Researcher: A loop histidine stands out in this site on our target, a bacterial glucuronyl hydrolase, because both helices of the starting binder meet it.

The target sequence is MEKELLREAYHRILEGIKITAASTKGKFPHYADGQTGEWTCSPSGDWTGGYWNGMLWLAAASTKDSQYLNWAREWTALLEQRIESKTVFRGFLFYYGAILGSILAGDQMAKDIAIRAAKSVASQYNSNAGLIPLGDEAEEASSVGPTETNIDGVISSPLLFWASKEIGETSLVDIGINHALKHIELCIREDGSVCQSATFDPSGNLIRRYTHKGYSDNSTWGRAQAWAMMHFTLSYMWAPHEQKLLDAAIQVSDWWVRHLPDNGVAFWDFDDPGKPHTNRDTSATAIGASALLKLSCLVQDEKRGKVYQETAVKSITRLVSDYLTPTSEQDRRRPGMLLGGCFNKKLGVATESELIWGDYYLFESLGGLLGYFKPNMF

The 64-residue starting minibinder is MRRLGDLTPEEEERFREALRAVEEFKEAMLEALKKRGVKNEDVYDAVWIGAREAKRLIVNYFLA

Backbone model:
């Protein structure tokens, strides 16, 4: 592997962070136009604002530059208004947006915000169903009822596990385990492929699997598979007494490895009949690669761990070679954009774009490969 | 440097026409590969990447 290629990519993303911070101060980058690089921002972070904060926390830790640290603190303070938002996707916001500040910088404000968010998320636990539902303020809530869930929402379990360790509250661990294990039942098919969404009865039993963003209800949406890989890996990392979390992470990751295209870049949906004449999704690829790097540090089987590491390196190398913006002083685009992300192909939204979560997972993967931090540190 | 909003209505139309033309050509090339039975995914990726690069140069030309 070419460490110089990865160092150059890392530094280009650092430069992109500086330019982005200057142009979007007070708002959260969400996705950027693939041709012009102009951001669509959210005023209060939507479900993605934590990824921008996470990039700032990573940049601060790896460079020791106080400008990144000041930005990280400033944007993290802006998330305080989201602590009581009734969405399971606060897991994304506060895991990346605040927990990283505690882990990487010892930041007390970030820690307090993340603990408060974890408690608020846990208060929405449905003990009869055994999970935390989407919530009335989730993006999909206007089209679905309270008995529906997405694999994406498993991110709340790592938030709860981290908070439990910080304050000694064992009830948060129990909620987090039940939440994660329920999604194994609801979303993971017998072959290890992942369905994005499910409906369940009042006791939490599966009624039907379906998808909001995948090709069809029976297809495997690329980002759904990647979310399962990431969230069960993180859940095991923080709750290693529950072997079922590791077993799920391995099952969904083995499926990914078997079905990933030879060049290491996932299509937006593994079952789109238009392949290879259809969209890649570099954001799903970045999530999956980062998950495999983390999981390679956690598995006991040395052969499996090596396969995960090599698969992740192949994906990351291809992303930085073919999908990271080439930039010069003459380019209108800012450096360090991960192109080719596909947010919502069915609705035609940001289908060949930079997506802030793709940027984040590429950046954290590069930091891990370059040794700025261990992949399984967070 | 220019932003998209700095373009006159006529300049903006030509800019958008140029980007649409590249996109249409990309789709035609991909369809031609499919009709010829090309299986190598790297060949399809080369067309996608080439079109992206052409659009980047067009953006630089209009917004330089």
């Amino acid at each position: 592997m070419e460490k110089e290629l990865l160092r150059e990519a890392y530094h280009r993303i650092l430069e992109g962070i500086k330019i982005t911070a200057a142009s979007t101060k007070g708002k959260f980058p969400h996705y950027a136009d693939g041709q012009t690089g102009e951001w669509t921002c959210s005023p209060s972070g939507d479900w993605t604002g934590g990824y921008w904060n996470g990039m700032l926390w990573l940049a601060a830790a790896s460079t020791k530059d106080s400008q990144y640290l000041n930005w990280a603190r400033e944007w993290t303070a802006l998330l305080e208004q989201r602590i009581e938002s009734k969405t399971v996707f606060r897991g994304f916001l506060f895991y990346y947006g605040a927990i990283l500040g505690s882990i990487l910088a010892g930041d007390q404000m970030a820690k307090d915000i993340a603990i408060r968010a974890a408690k608020s998320v846990a208060s929405q636990y449905n003990s009869n169903a055994g999970l935390i539902p989407l919530g009335d303020e989730a993006e999909e809530a206007s089209s679905v009822g309270p008995t529906e869930t997405n694999i994406d929402g498993v991110i709340s379990s790592p938030l709860l596990f981290w908070a439990s360790k910080e304050i000694g509250e064992t009830s948060l661990v129990d909620i987090g385990i039940n939440h994660a294990l329920k999604h194994i039942e609801l979303c993971i098919r017998e072959d290890g492929s992942v369905c994005q969404s499910a409906t369940f009865d009042p006791s939490g039993n599966l009624i039907r699997r379906y998808t909001h963003k995948g090709y069809s209800d029976n297809s495997t949406w690329g980002r759904a598979q990647a979310w399962a890989m990431m969230h069960f890996t993180l859940s095991y990392m923080w709750a290693p007494h529950e072997q079922k979390l590791l077993d799920a992470a391995i099952q969904v990751s083995d499926w990914w490895v078997r079905h990933l295209p030879d060049n290491g870049v996932a299509f937006w949906d593994f079952d789109d009949p238009g392949k290879p004449h259809t969209n890649r999704d570099t954001s799903a690829t970045a999530i999956g690669a980062s998950a495999l790097l983390k999981l390679s540090c956690l598995v006991q089987d040395e052969k499996r761990g090596k396969v995960y590491q090599e698969t992740a390196v192949k994906s990351i190398t291809r992303l930085v070679s073919d999908y990271l913006t080439p930039t010069s002083e003459q380019d209108r685009r800012r450096p360090g954009m991960l192109l080719g992300g596909c947010f919502n192909k069915k609705l035609g939204v940001a289908t060949e774009s930079e997506l802030i979560w793709g940027d984040y997972y590429l950046f954290e993967s590069l930091g891990g490969l370059l040794g700025y931090f261990k992949p399984n540190m967070f | 440097m220019r932003r998209l909003g700095d373009l006159t209505p006529e300049e903006e139309e030509r800019f958008r026409e140029a980007l649409r033309a590249v996109e249409e050509f990309k789709e035609a090339m991909l369809e031609a590969l499919k009709k010829r039975g090309v299986k190598n995914e790297d060949v399809y990726d080369a067309v996608w990447i080439g079109a992206r690069e052409a659009k980047r140069l067009i953006v630089n030309y209009f917004l330089a």

Modeller: The structures and outcomes here are all computer predictions, with no binding measurements behind them.

Researcher: How does leucine in place of the binder's Ile49 affect the bound state?

Modeller: It is predicted to be destabilised. Both side chains rest on target Asp322 from helix 2, and binder Arg52 gains contact with target Tyr323, so the contacts don't explain the loss. The starting design stays.

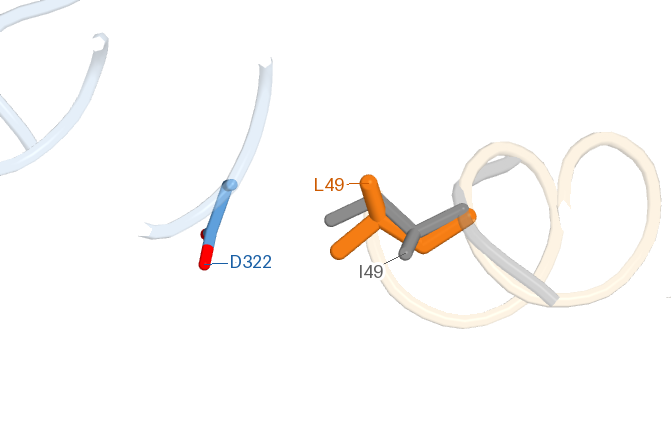
Leucine in place of Ile49 beside target Asp322, with the old side chain gray, the new orange and target residues blue. In every panel, a dashed line is a polar contact in that particular model; the description keeps to bonds found in a majority of the models.

Researcher: Is the mutant with arginine in place of Lys26 and asparagine in place of Arg56 a stronger binder?

Modeller: No, it is modelled as weaker. Position 26, in helix 1, keeps its salt bridge to target Glu352. Position 56, in helix 2, trades a salt bridge with target Asp331 for a hydrogen bond to target Arg333, and binder Arg2 loses a backbone hydrogen bond. The lost charge pair may matter, but neither replacement is isolated.

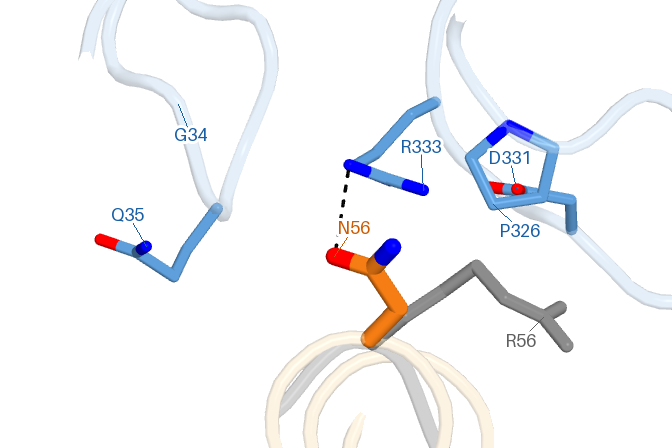
Asparagine in place of Arg56, near target Asp331 and Arg333.

Researcher: What is the expected effect of glutamate in place of Lys34?

Modeller: It is expected to enhance binding, and is carried forward. The helix 1 lysine only grazes target His277, whereas glutamate lies against it and forms a hydrogen bond. A carboxylate probably suits a ring that can donate hydrogen bonds.

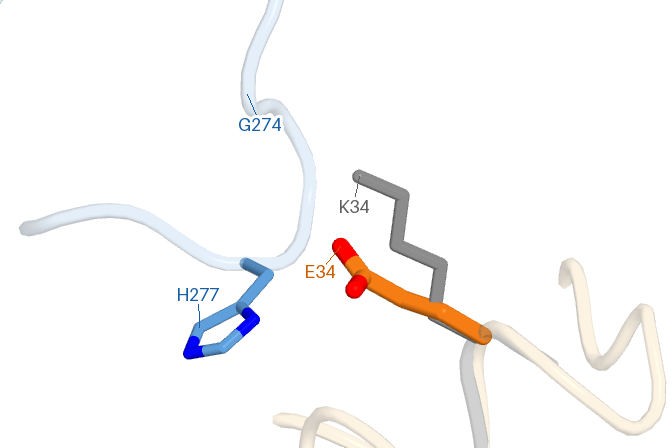
Glutamate in place of Lys34, near target Gly274 and His277.

Researcher: Do tyrosine in place of Met1, glutamate in place of Arg2 and asparagine in place of Lys55 improve binding?

Modeller: No, the prediction is a regression. In the opening loop, position 1 shifts from target Arg332 to Arg333, and position 2 loses its backbone hydrogen bond. Binder Asn55, in helix 2, gains a hydrogen bond to target Gln35, but binder Asp42 loses its salt bridge to target Arg318. Such scattered changes suggest a shifted pose.

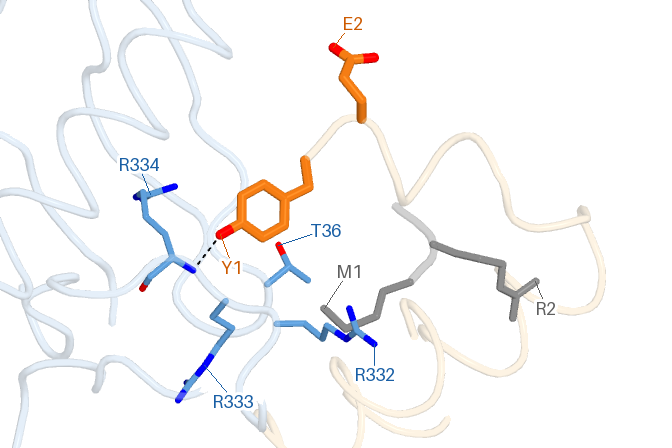
Tyrosine in place of Met1 and glutamate in place of Arg2 near target Arg332 and Arg333, with the old binder overlaid on the new pose.

Researcher: What does threonine in place of Val59 do to the bound state?

Modeller: The computed complex is greatly destabilised. This helix 2 position still touches target Gln35 and adds a hydrogen bond to it, but binder Met1 and Arg2 let go of target Arg332. That rearrangement may outweigh the new bond in this sequence.

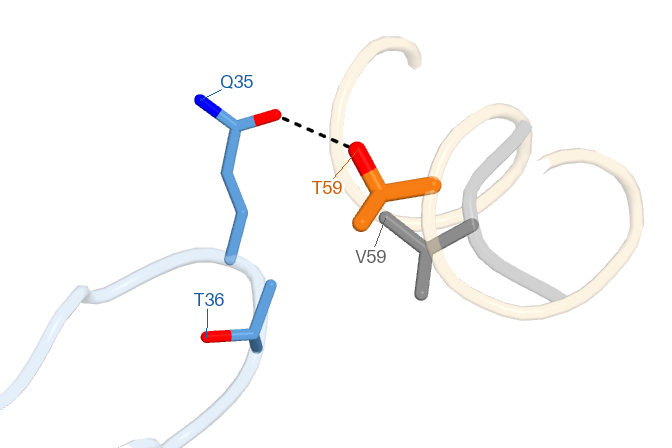
Threonine in place of Val59, beside target Gln35 and Thr36.

Researcher: With glutamine in place of Glu34, isoleucine in place of Arg52 and lysine in place of Arg56, is binding stronger than in the best design so far?

Modeller: No, it is predicted to be far weaker. The original residues hydrogen-bond to the target's His277, Asp322 backbone and Gln330 backbone, respectively. The mutant cannot be placed reliably, so its contacts and the cause are uncertain.

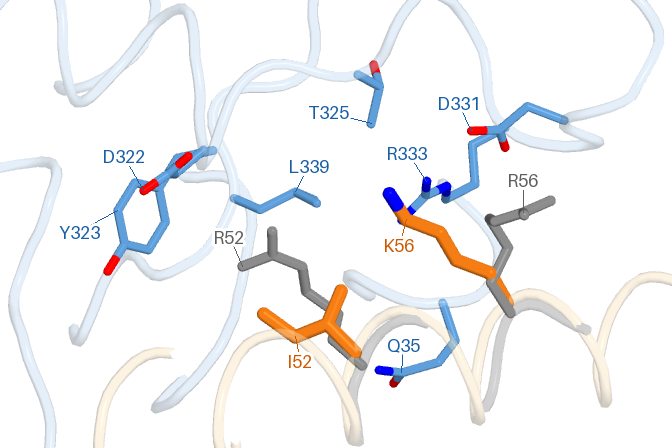
Isoleucine in place of Arg52 and lysine in place of Arg56, overlaid on the earlier pose near target Asp322, Arg333 and Leu339.

Researcher: What should I expect from histidine in place of Glu31 and tyrosine in place of Glu53?

Modeller: Binding is expected to diminish sharply. The glutamates, one on each helix, only brush target His277 and Arg333, and neither newcomer holds a contact. Binder Glu41 also slips off target Phe267 and Pro276. Negative charge may help even at the fringe.

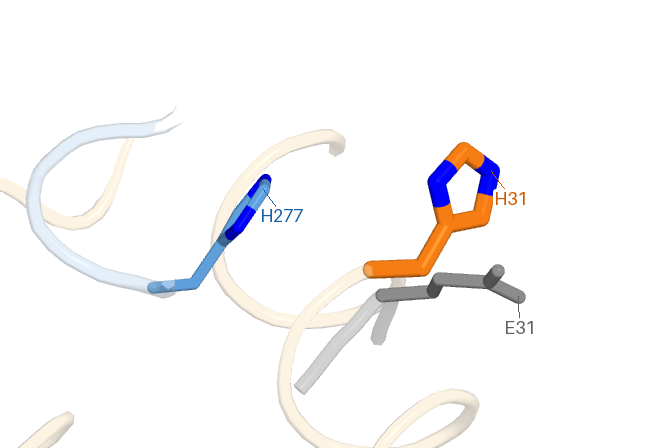
Histidine in place of Glu31, near target His277.

Researcher: Are glutamate in place of Asp42 and alanine in place of Leu57 an improvement?

Modeller: Yes, a predicted improvement, and both helix 2 replacements are kept. Position 42 retains its salt bridge to target Arg318, position 57 has no lasting target contact either way, and binder Arg2 loses its backbone bond. Glutamate's longer reach might help, but the contacts don't settle it.

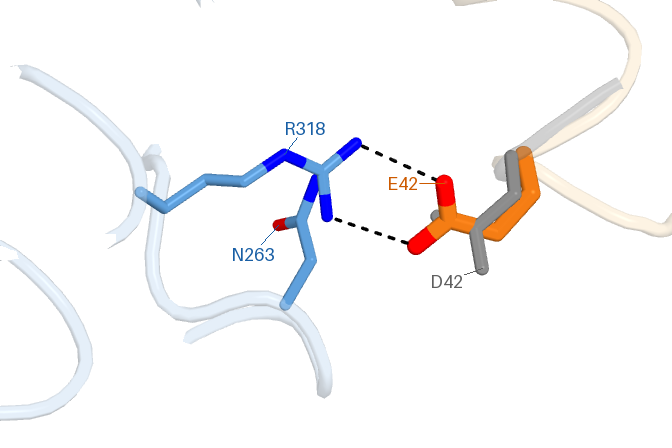
Glutamate in place of Asp42, near target Asn263 and Arg318.

Researcher: How does the bound state respond to tyrosine in place of both Leu4 and Glu42, with glutamine in place of Asp45?

Modeller: It is modelled as greatly destabilised. Loop position 4 trades a backbone hydrogen bond with target Glu38 for contact with target Thr36. The new helix 2 residues both reach target Asn263, but the salt bridges these positions made with target Arg280 and Arg318 vanish. Neutral groups are probably poor substitutes opposite those arginines.

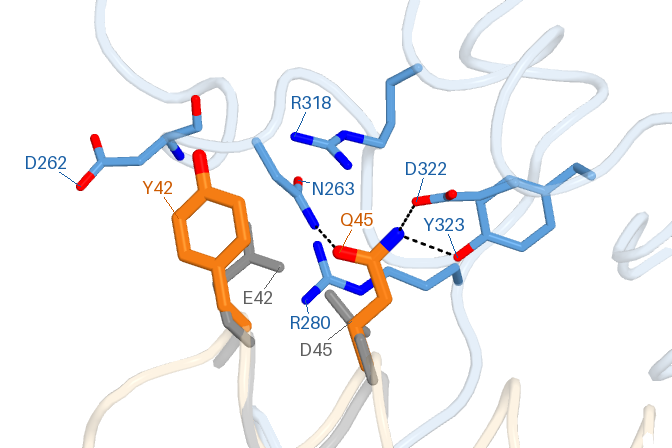
Glutamine in place of Asp45 and tyrosine in place of Glu42, near target Asn263, Arg280 and Arg318.

Researcher: Do valine in place of Leu4, tyrosine in place of Phe15 and threonine in place of Val59 make a stronger binder?

Modeller: Yes, stronger by prediction, and all three are kept. Position 4 retains its backbone bond, position 15 in helix 1 skims target Gln35 and Thr36, and the threonine nestles against both. Binder Met1 and Arg3 gain contacts too. This threonine fared badly alone, so its effect seems to depend on context, or its companions compensate.

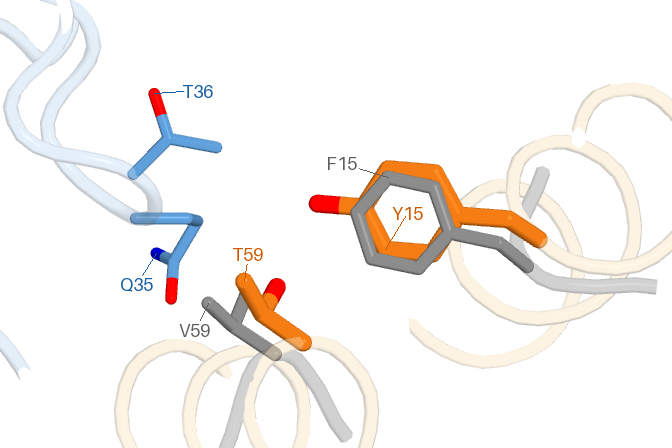
Threonine in place of Val59 and tyrosine in place of Phe15, near target Gln35 and Thr36.

Researcher: What is expected of lysine in place of Glu53 with valine in place of Thr59?

Modeller: Much diminished binding is expected. Binder Glu53 now forms a salt bridge with target Arg333, which lysine cannot, and valine keeps target Gln35 but loses Thr36. Binder Val4 also loses its backbone bond. Either replacement could be responsible.

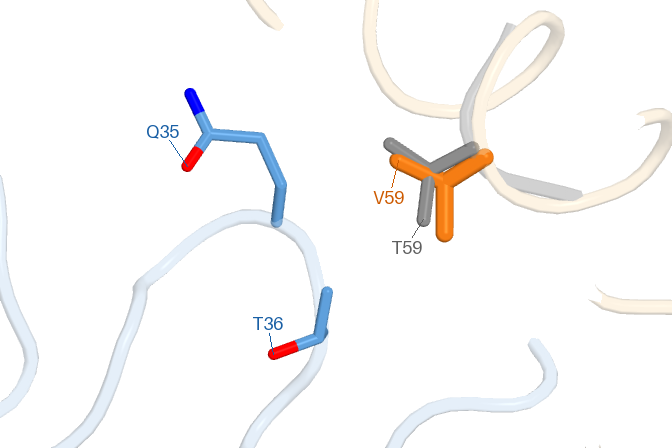
Valine in place of Thr59, beside target Gln35 and Thr36.

Researcher: Does binding improve with valine in place of Glu34, arginine in place of Trp48 and glutamine in place of Glu53?

Modeller: No, a large regression is computed. The helix 2 tryptophan spans target His277, Thr278, Asn279 and Glu352, whereas arginine only hydrogen-bonds to the target's Thr278 backbone. Valine loses the hydrogen bond to target His277, and glutamine the salt bridge to target Arg333. All three losses may contribute.

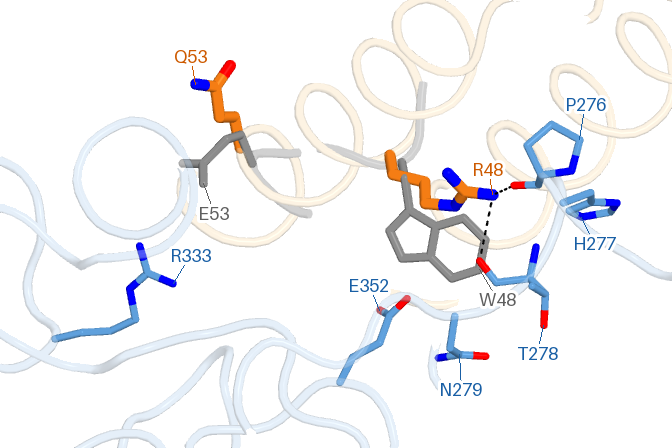
Arginine in place of Trp48 and glutamine in place of Glu53, near target Thr278, Arg333 and Glu352.

Researcher: How does tyrosine in place of both Asn60 and Ala64 affect the bound state?

Modeller: It is predicted to be destabilised. Late in helix 2, position 60 moves from target Arg332 to Arg333. The terminal tyrosine lies against both, where alanine hardly reached, while binder Met1 loses target Arg332. The rings may crowd out existing contacts.

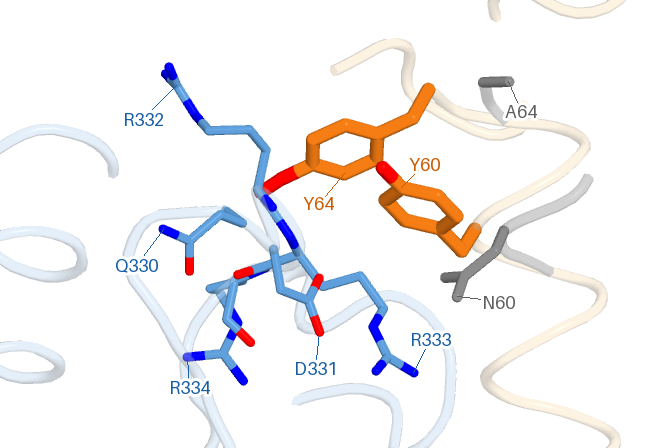
Tyrosine in place of Asn60 and Ala64, near target Arg332 and Arg333.

Researcher: Is the mutant with aspartate in place of Glu41 and serine in place of Thr59 stronger than the best design so far?

Modeller: No, modelled binding is weaker. Aspartate, in helix 2, keeps the salt bridge to target Arg280 but leaves target Phe267 and Pro276, and serine scarcely reaches target Gln35. Both smaller side chains probably sacrifice useful packing.

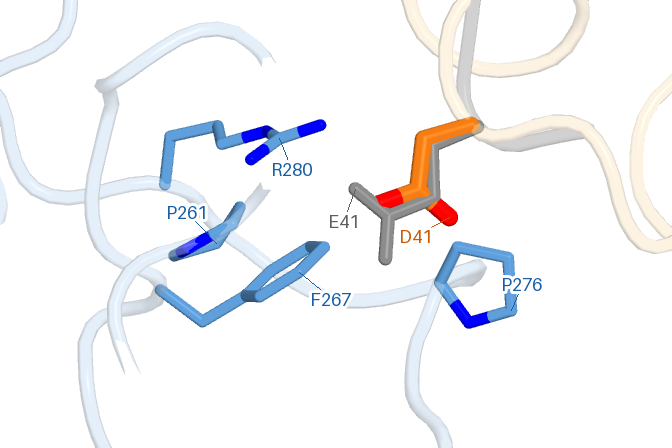
Aspartate in place of Glu41, near target Phe267, Pro276 and Arg280.

Researcher: Which design is best overall?

Modeller: The binder carrying Val4, Tyr15, Glu34, Glu42, Ala57 and Thr59. It is predicted to be far better than the start, with a confidently modelled interface.

Its sequence is MRRVGDLTPEEEERYREALRAVEEFKEAMLEALEKRGVKNEEVYDAVWIGAREAKRAITNYFLA

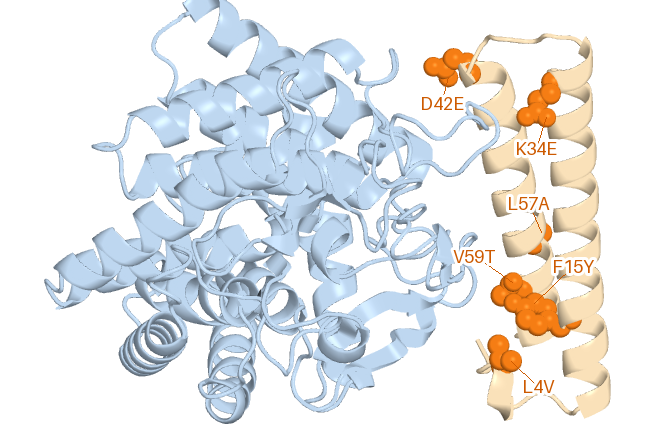
The final complex, with the target pale blue, the binder pale orange and the changed side chains as orange spheres.

Researcher: What does this target want from a binder?

Modeller: The predictions favor acidic binder residues facing the target's histidine and arginines: Glu34 at His277, Glu41 and Asp45 at Arg280, Glu42 at Arg318, and Glu53 at Arg333. Only Glu34 is supported by a lone replacement.

They also favor keeping the binder's broad Trp48 ring on the histidine's loop, its branched Ile49 against target Asp322, and its long, basic Lys26, Arg52 and Arg56. Binder Thr59 suits target Gln35 and Thr36, though it succeeds only alongside other replacements.

They discourage neutralising or reversing those acids, shortening positions 41 and 59 together, and adding bulky rings at the binder's ends. A new hydrogen bond is no guarantee of gain when established contacts are lost.